Designing a nanobody against a viral single-stranded DNA-binding protein

A leucine on a short helix is the landmark of this site, offering a hydrophobic knob beside strands that mix nonpolar side chains with arginines. It belongs to a single-stranded DNA-binding protein from a viral metagenome, and the binder is a nanobody.

The target, possibly one domain of the protein, is: MDKRHPIPANFTPRSHVRLSGIVKARGNAEFAPLTRQKVCRVELEVGDLDVNVMACGDLADNLACLLSGSLVRITGPLNILRWETGDGTIHERVGISVEELHVEQQT

The starting nanobody is: QVQLVESGGGLVQPGGSLRLSCAASRSIFRTNVLGWYRQAPGKERESVASHFPSGRTLYADSVKGRFTISRDNAKNTVYLQMNSLKPEDTAVYYCTTFRMIFMEQSWGQGTQVTVSS

Folding the sequences together gives this model.
């Protein structure tokens, strides 16, 4: 049973999601540029959507252990990046920063 | 796809100061880690300073106390204030951004800083 923390005085609300997906390709835990943090990024298949999932520290090591085809459930803040290229095409990428990671089925 | 343009480099005497600026072509600065790398002739590119969205900063040991990185999200600009410059600070300085969630890094073309008598 976790204990809920009080909302900090400078709290900024963010989207927070829980989803399950299939690991597309195994990631690698490595120190990221500029950050001095160990990071791992993978893509998950979630229905017809590819979702970028990023974890830091110990979670990065855990995420990097997941083989292609593994079924995982994650929770964390949602990020959406949208941009327009010079030809007017709108691009969109979805990403989640991992706070919790649960392996449902590993291949 | 993000263009980064550095300015403020030049020739300065030892002990002098310079302020580098880097403007981005889009307002994606709010969630990116921003930073500066430098490369001196014959040396590998090295990290100089980083500024996180949280406000946290990191500095190379060789520049701590002399350099200050800051960001202005309203202007999509990151700055590097360089004080007490030494000849060993001579290098091309590159602005860079890193979006951790997507493991995407973008680079500017660089600006020359030369510290010489």
């Amino acid at each position: 049973m976790d204990k809920r923390h009080p909302i900090p005085a400078n709290f900024t609300p963010r989207s927070h999601v829980r989803l399950s997906g299939i690991v597309k390709a195994r990631g690698n835990a490595e120190f990221a540029p500029l950050t001095r943090q160990k990071v791992c990024r993978v893509e998950l298949e979630v229905g017809d959507l590819d979702v970028n999932v990023m974890a830091c520290g110990d979670l990065a090591d855990n995420l990097a252990c997941l083989l292609s085809g593994s079924l995982v459930r994650i929770t964390g803040p949602l990020n959406i990046l949208r941009w327009e290229t010079g030809d007017g095409t709108i691009h969109e990428r979805v990403g989640i920063s991992v706070e919790e990671l649960h392996v449902e089925q590993q291949t | 796809q993000v263009q980064l343009v550095e300015s403020g480099g030049g020739l300065v005497q030892p002990g002098g100061s310079l302020r580098l600026s880097c403007a981005a072509s889009r307002s994606i600065f709010r969630t990116n880690v921003l930073g500066w790398y430098r490369q001196a002739p014959g040396k590998e590119r090295e990290s100089v300073a980083s500024h996180f969205p949280s406000g946290r900063t990191l500095y190379a040991d060789s520049v701590k106390g002399r350099f200050t990185i800051s960001r202005d999200n309203a202007k999509n600009t990151v700055y590097l204030q360089m004080n007490s410059l030494k000849p060993e600070d001579t290098a091309v300085y590159y602005c860079t951004t890193f979006r951790m969630i997507f493991m995407e890094q973008s680079w500017g073309q660089g600006t020359q800083v030369t510290v010489s008598s």

Numbering runs sequentially along each chain, without an antibody scheme. All structures here are computed, and every statement about binding rests on a prediction of the interface, not on a measurement.

That leucine is target L34. At the start, binder V33, Y37, S50 and T96 surround it, and S50 hydrogen-bonds to its backbone. CDR2 rests against target T35 and R36, while CDR3 spreads from the helix across the strands, reaching target V39, R41, N52, M54, L81 and R93. Mutations always refer to the binder, and each candidate is built on the best design so far and compared with it.

The first candidate, F29P in CDR1, ranks far lower. F29 has no persistent contact with the target, yet with proline no reliable binding mode emerges. The contacts cannot explain this, but removing an aromatic ring and restricting the backbone may distort the loop.

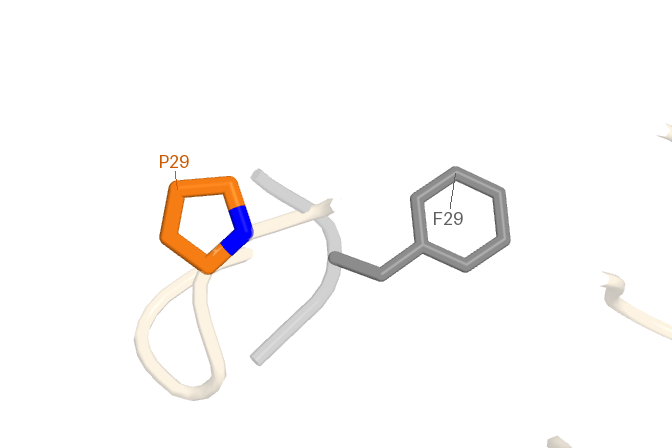
F29P overlaid on the earlier pose, with the old side chain gray and the new one orange; target residues, blue in close-ups, are too distant to appear here. Throughout, dashed lines are the polar contacts of just the one model drawn; the discussion ignores those that don't recur across predictions.

F52Y/T97K/F98I/E104S is predicted to impair binding severely, and the complex becomes too uncertain to read. Beforehand, binder F52 touches target T35, T97 grazes target L34, F98 covers target A32, P33 and T35, and E104 forms a salt bridge with target R93. Serine cannot replace that charge pair and lysine brings a charge near the leucine, but no single mutation can be blamed.

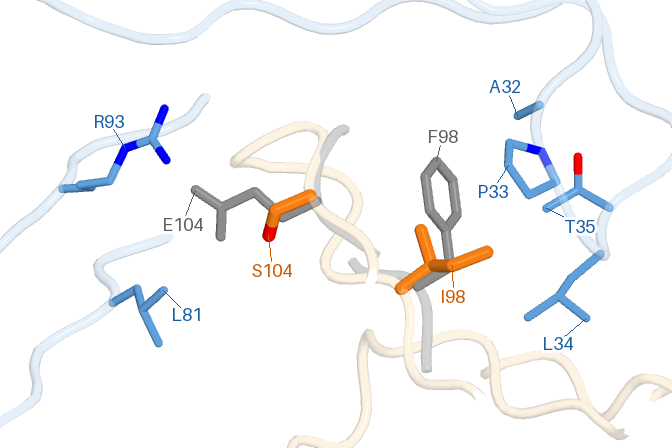
F98I and E104S overlaid on the earlier pose, with target A32 to T35, L81 and R93.

With G35D, predicted affinity is much lower. This CDR1 glycine only brushes target L34, and the aspartate variant has no dependable placement. Glycine probably leaves room for the leucine, room that a carboxylate would fill with a poorly solvated charge.

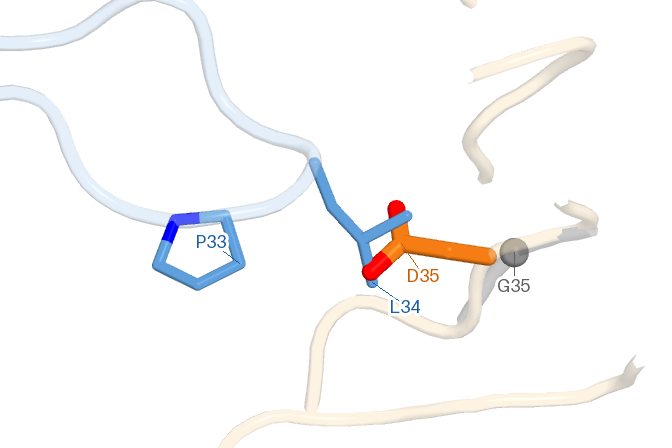
G35D overlaid on the earlier pose, beside target P33 and L34.

V33Y/R56P/L58Y/Y59S ranks far lower and yields no trustworthy complex. In the parent, binder V33 meets target L34 and T35, R56 skims target Q37, L58 lies against target T35 and R36, and the Y59 backbone hydrogen-bonds to that arginine. Two tyrosines might crowd the helix, or proline might bend CDR2; these effects cannot be separated.

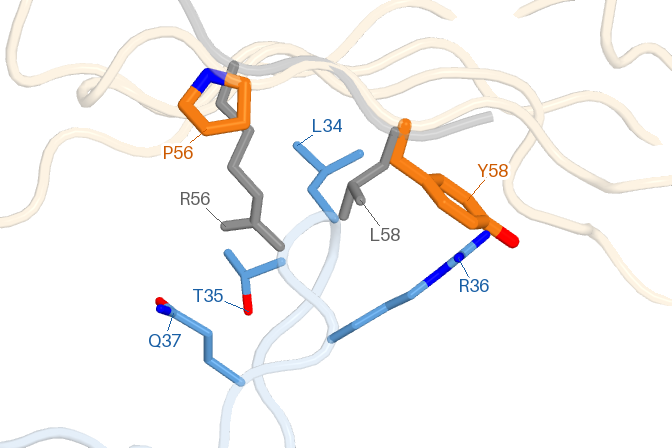
L58Y and R56P overlaid on the earlier pose, with target L34, T35, R36 and Q37.

F98V, in CDR3, is predicted to impair binding sharply. The ring lies over target A32, P33 and T35, and with valine the nanobody finds no settled position. A short side chain that branches right beside the backbone may fail to reach this surface, or may change the shape of the loop.

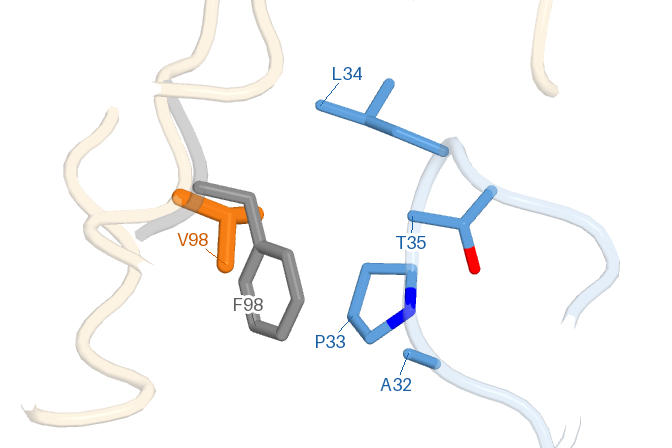
F98V overlaid on the earlier pose, facing target A32, P33, L34 and T35.

The next candidate, R99E in CDR3, ranks higher and becomes the best design so far. Both side chains touch target L81, but their neighbours shift. Binder T31 now reaches L81 too, and I101 gains a backbone hydrogen bond to target N52 and a contact with N79 while leaving I96. Binder F98 and M100 lose touch with target T35. Glutamate plausibly suits a surface bearing target R93 better than arginine does, although it gains no salt bridge in this model.

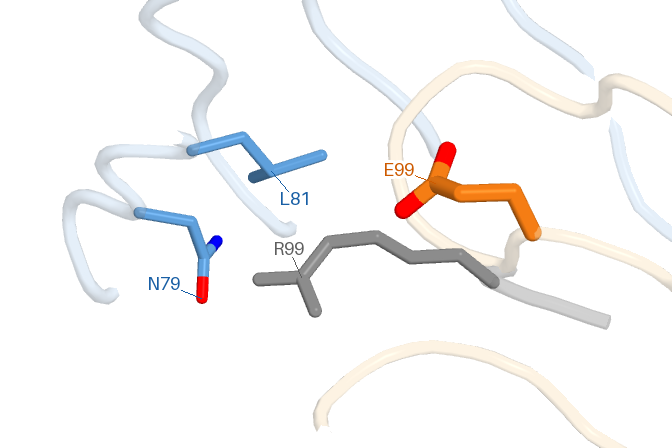
R99E with target N79 and L81.

For T31R/F98I, predicted affinity is far lower, and no credible arrangement remains. Binder T31 had been touching target L81, and F98 target A32 and P33. Isoleucine branches close to the backbone, as valine does, which may be the trouble, but a long cation at 31 could also contribute.

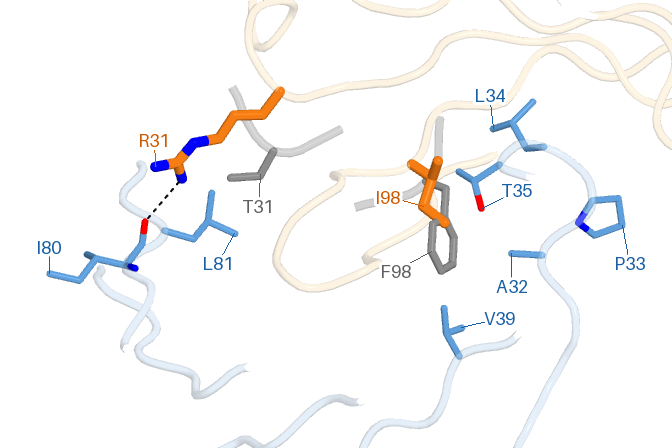
F98I and T31R overlaid on the earlier pose, with target A32 to T35, V39, I80 and L81.

F52A, in CDR2, leaves predicted binding essentially unchanged. Alanine gives up the ring's contact with target T35, binder L58 and Y59 release target R36, and T31 leaves target L81. Meanwhile binder F29 settles against target L81, R82 and W83. The ring appears dispensable, perhaps because CDR1 compensates, but the mutation is not kept.

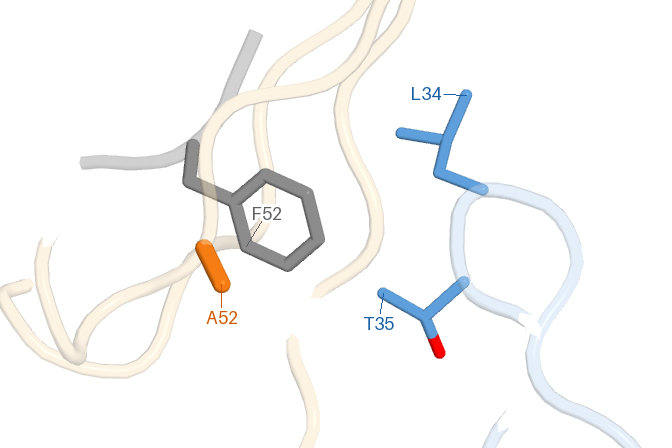
F52A near target L34 and T35.

T31Q is predicted to improve binding and is carried forward alongside R99E. Like threonine, glutamine at this CDR1 position touches target L81, and the only gain is between binder F102 and target G95. The longer side chain may sit more comfortably against the strand, though the contacts say little about why.

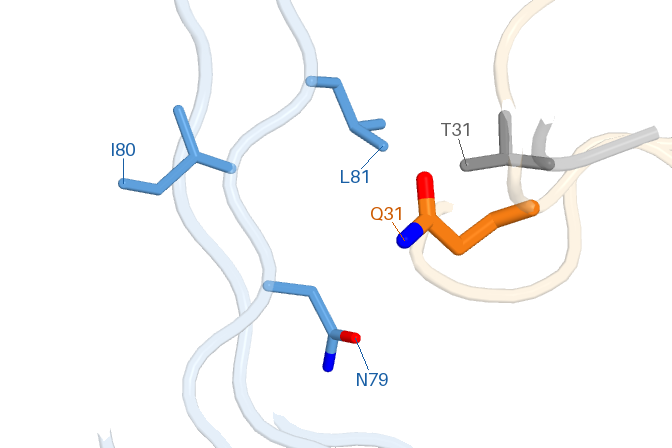
T31Q with target N79, I80 and L81.

V33L ranks much lower. This CDR1 valine nestles against target L34 and T35, whereas leucine leaves the docking unresolved. Both are hydrophobic, so the likely problem is fit: even one extra carbon and a shifted branch may crowd the helix.

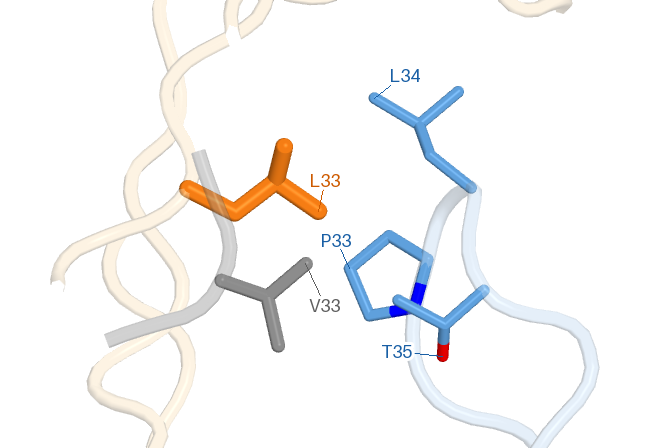
V33L beside target P33, L34 and T35.

Predicted affinity is far lower with I101R. In CDR3, the isoleucine contacts target M54, N79 and G95 while its backbone hydrogen-bonds to target N52, and the arginine variant has no well-defined interface. A long cation is presumably a poor match for this uncharged patch, especially with target R93 nearby.

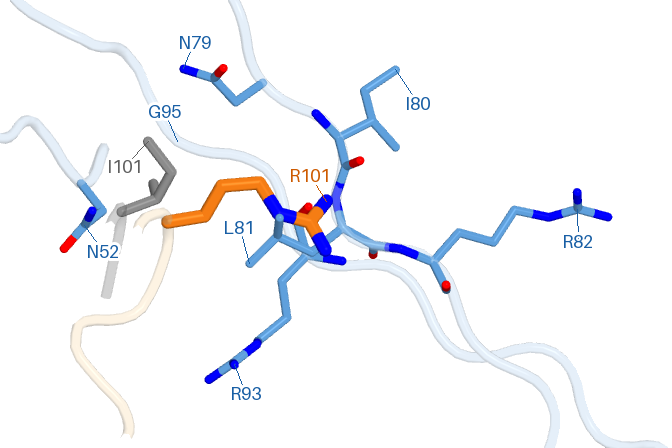
I101R overlaid on the earlier pose, among target N52, N79 to R82, R93 and G95.

G35K is predicted to impair binding heavily, replacing the glycine's light touch on target L34 with no convincing complex at all. Since acid and base both fail here, the sign of the charge is unlikely to be the issue. Bulk, or any charge beside the leucine, is the more plausible cause.

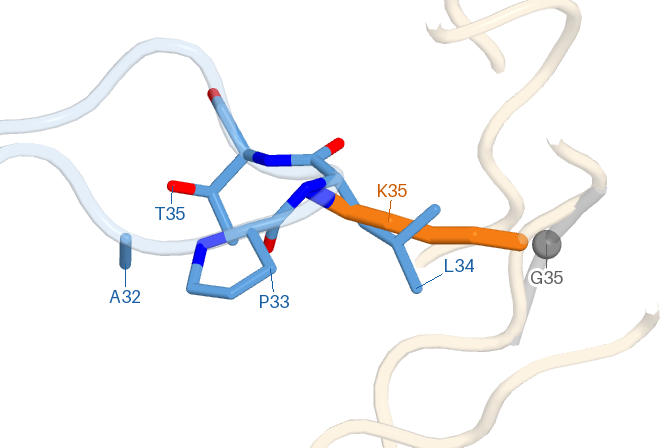
G35K overlaid on the earlier pose, with target A32 to T35.

The pair S54D/M103L ranks higher, and both mutations join the best design so far. Binder position 54, in CDR2, stays clear of the target either way. In CDR3, leucine keeps methionine's contacts with target V39, C40 and R41 but drops target E30. Binder F102 gains contact with target R41 and leaves G95, while M100 leaves target M54. A more compact hydrophobe may seat the loop better, or the added negative charge may help; neither is tested alone.

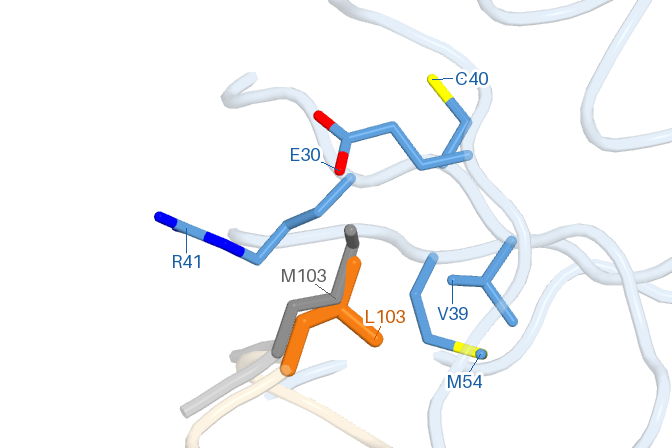
M103L with target E30, V39, C40, R41 and M54.

R56E, in CDR2, gives a much lower predicted affinity. Neither arginine nor glutamate holds a lasting contact with the target, but binder V33 and L58 both lose target T35. The effect seems indirect, perhaps a shift of CDR2 in this particular background, and the contacts do not explain its size.

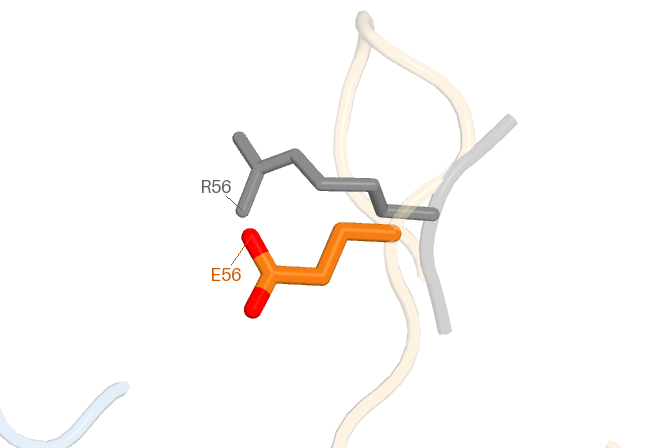
R56E, with no target residue near enough to be drawn.

R26K/V33M/L58I/E104N ranks far lower, with the nanobody's placement left in doubt. Before the change, binder R26 grazes target W83, V33 and L58 lie along the helix and target R36, and E104 pairs with target R93. Methionine may crowd position 33 as leucine appears to, and asparagine forfeits the salt bridge, but the causes are entangled.

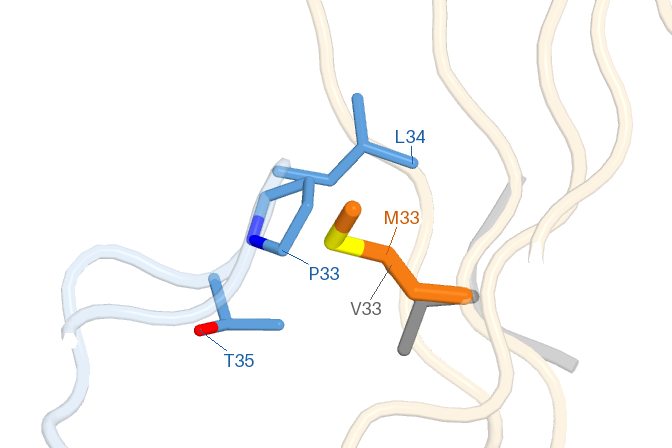
V33M overlaid on the earlier pose, beside target P33, L34 and T35.

F102L is predicted to impair binding greatly. This CDR3 phenylalanine touches target R41, N52, L81, R93 and V94, with a backbone hydrogen bond to R41, while leucine retains only R93. Binder I101 also loses its bond to target N52 and its contact with G95, and L58 leaves target T35. A broad, flat ring suits a surface flanked by arginines, and it probably positions the neighbouring backbone as well.

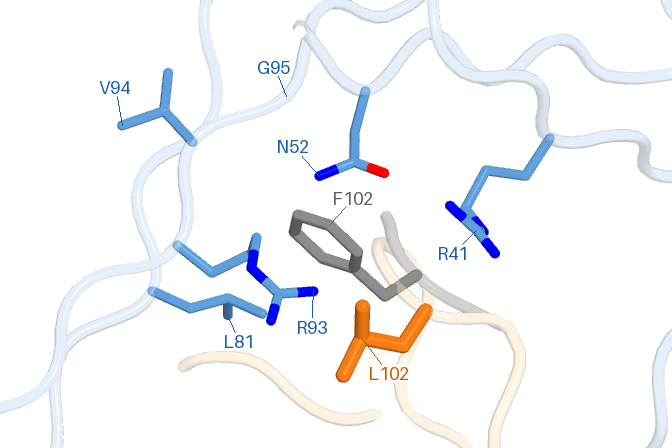
F102L with target R41, N52, L81, R93, V94 and G95.

With Q31G, the ranking stays about level. In the best design so far, glutamine hydrogen-bonds to the backbone of target I80 and touches L81, and glycine does neither. Those contacts therefore seem to add little, and the earlier gain may owe more to removing threonine. Q31 stays.

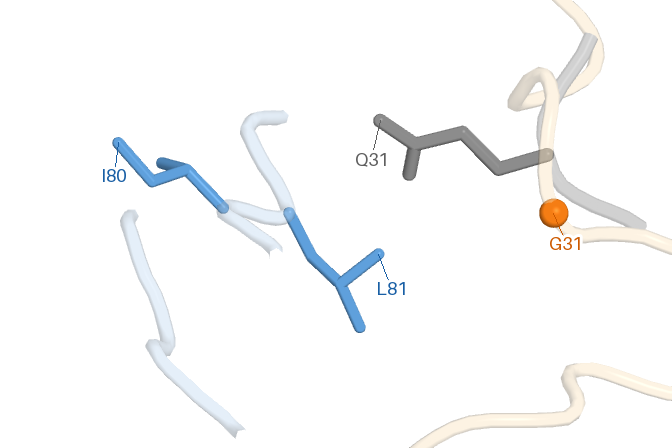
Q31G next to target I80 and L81.

R30S/R56E/F98L/Q105E is predicted to improve binding, and all four mutations are kept. Binder S30 now brushes target L81, which arginine did not, and position 56 remains out of contact. L98 only skims target A32, L34 and T35, where the ring rested on A32 and P33, and E105 gives up glutamine's contact with P33. Instead, binder framework residues Y37 and S47 close on target P33, and E99 gains a salt bridge to target R93. Binder V33 loses target T35, T96 loses target L34, and Y37 loses a hydrogen bond it had formed to the L34 backbone.

The helix seems to reseat, and the binder's more negative charge may suit the site's arginines, but no one mutation earns the credit. R56E, so costly alone, is tolerated in this company, and position 98 evidently need not be aromatic.

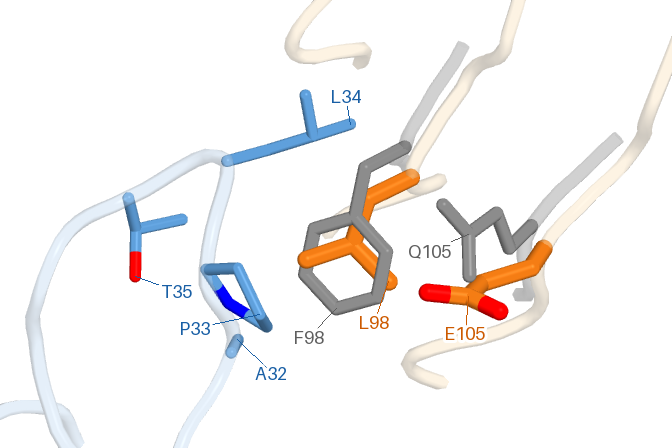
F98L and Q105E with target A32, P33, L34 and T35.

Q31I/F52Y/E56R/L103Q ranks far lower, and its binding mode cannot be pinned down. In the parent, binder Q31 touches target N79, F52 touches target T35, E56 makes no contact, and L103 lies on target V39, C40 and R41. A polar glutamine on that largely nonpolar patch is one suspect, though the other mutations may matter as much.

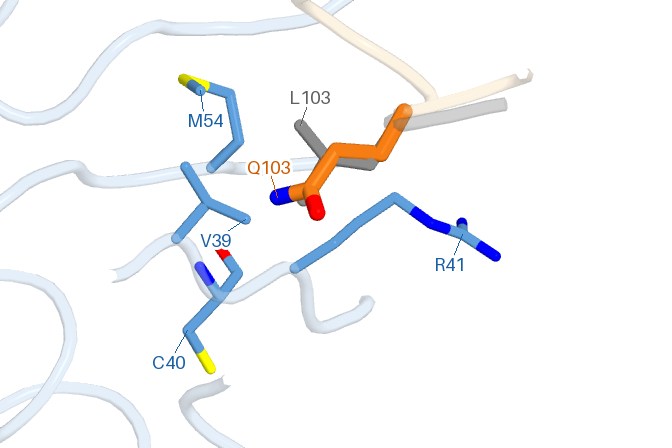
L103Q overlaid on the earlier pose, with target V39, C40, R41 and M54.

The best design overall carries R30S/T31Q/S54D/R56E/F98L/R99E/M103L/Q105E. It ranks far higher than the start, and its interface is predicted with confidence.

Its sequence is: QVQLVESGGGLVQPGGSLRLSCAASRSIFSQNVLGWYRQAPGKERESVASHFPDGETLYADSVKGRFTISRDNAKNTVYLQMNSLKPEDTAVYYCTTLEMIFLEESWGQGTQVTVSS

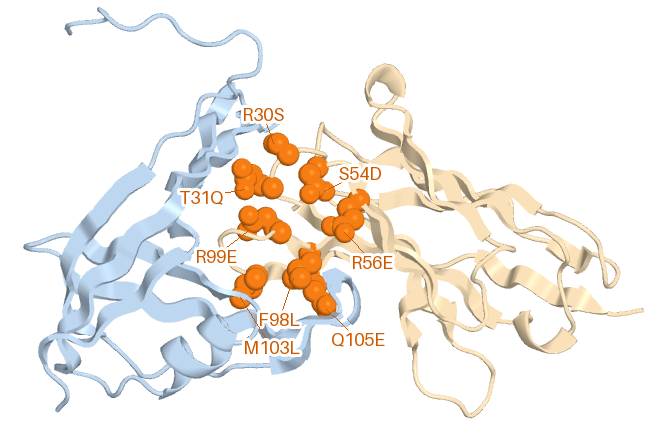
The final complex, with the target pale blue, the binder pale orange and the side chains that differ from the start as orange spheres.

The predictions favor a binder that cradles the target's helix and lays CDR3 across the adjoining strands. Around target P33 and L34, they favor a compact valine at binder 33 and glycine at 35, with Y37 and S50 completing the cradle. Larger side chains at 33 and charged ones at 35 are best avoided. Position 98 accepts phenylalanine or, in the final combination, leucine, while valine fares badly and isoleucine appears only in low-ranking combinations.

On the strands, the predictions favor isoleucine over arginine at binder 101 and an aromatic ring at 102, with their backbones bonded to target N52 and R41 respectively. A hydrophobic residue at 103 covers target V39 and C40, and glutamates at 99 and 104 pair with target R93, although only the one at 99 is tested alone. Binder 31 and 52 can shed their side-chain contacts at little predicted cost, whereas proline at 29 is disfavored. Every improved combination makes the binder more negative, but the lone R56E result warns that the predicted value of a charge depends on the residues around it.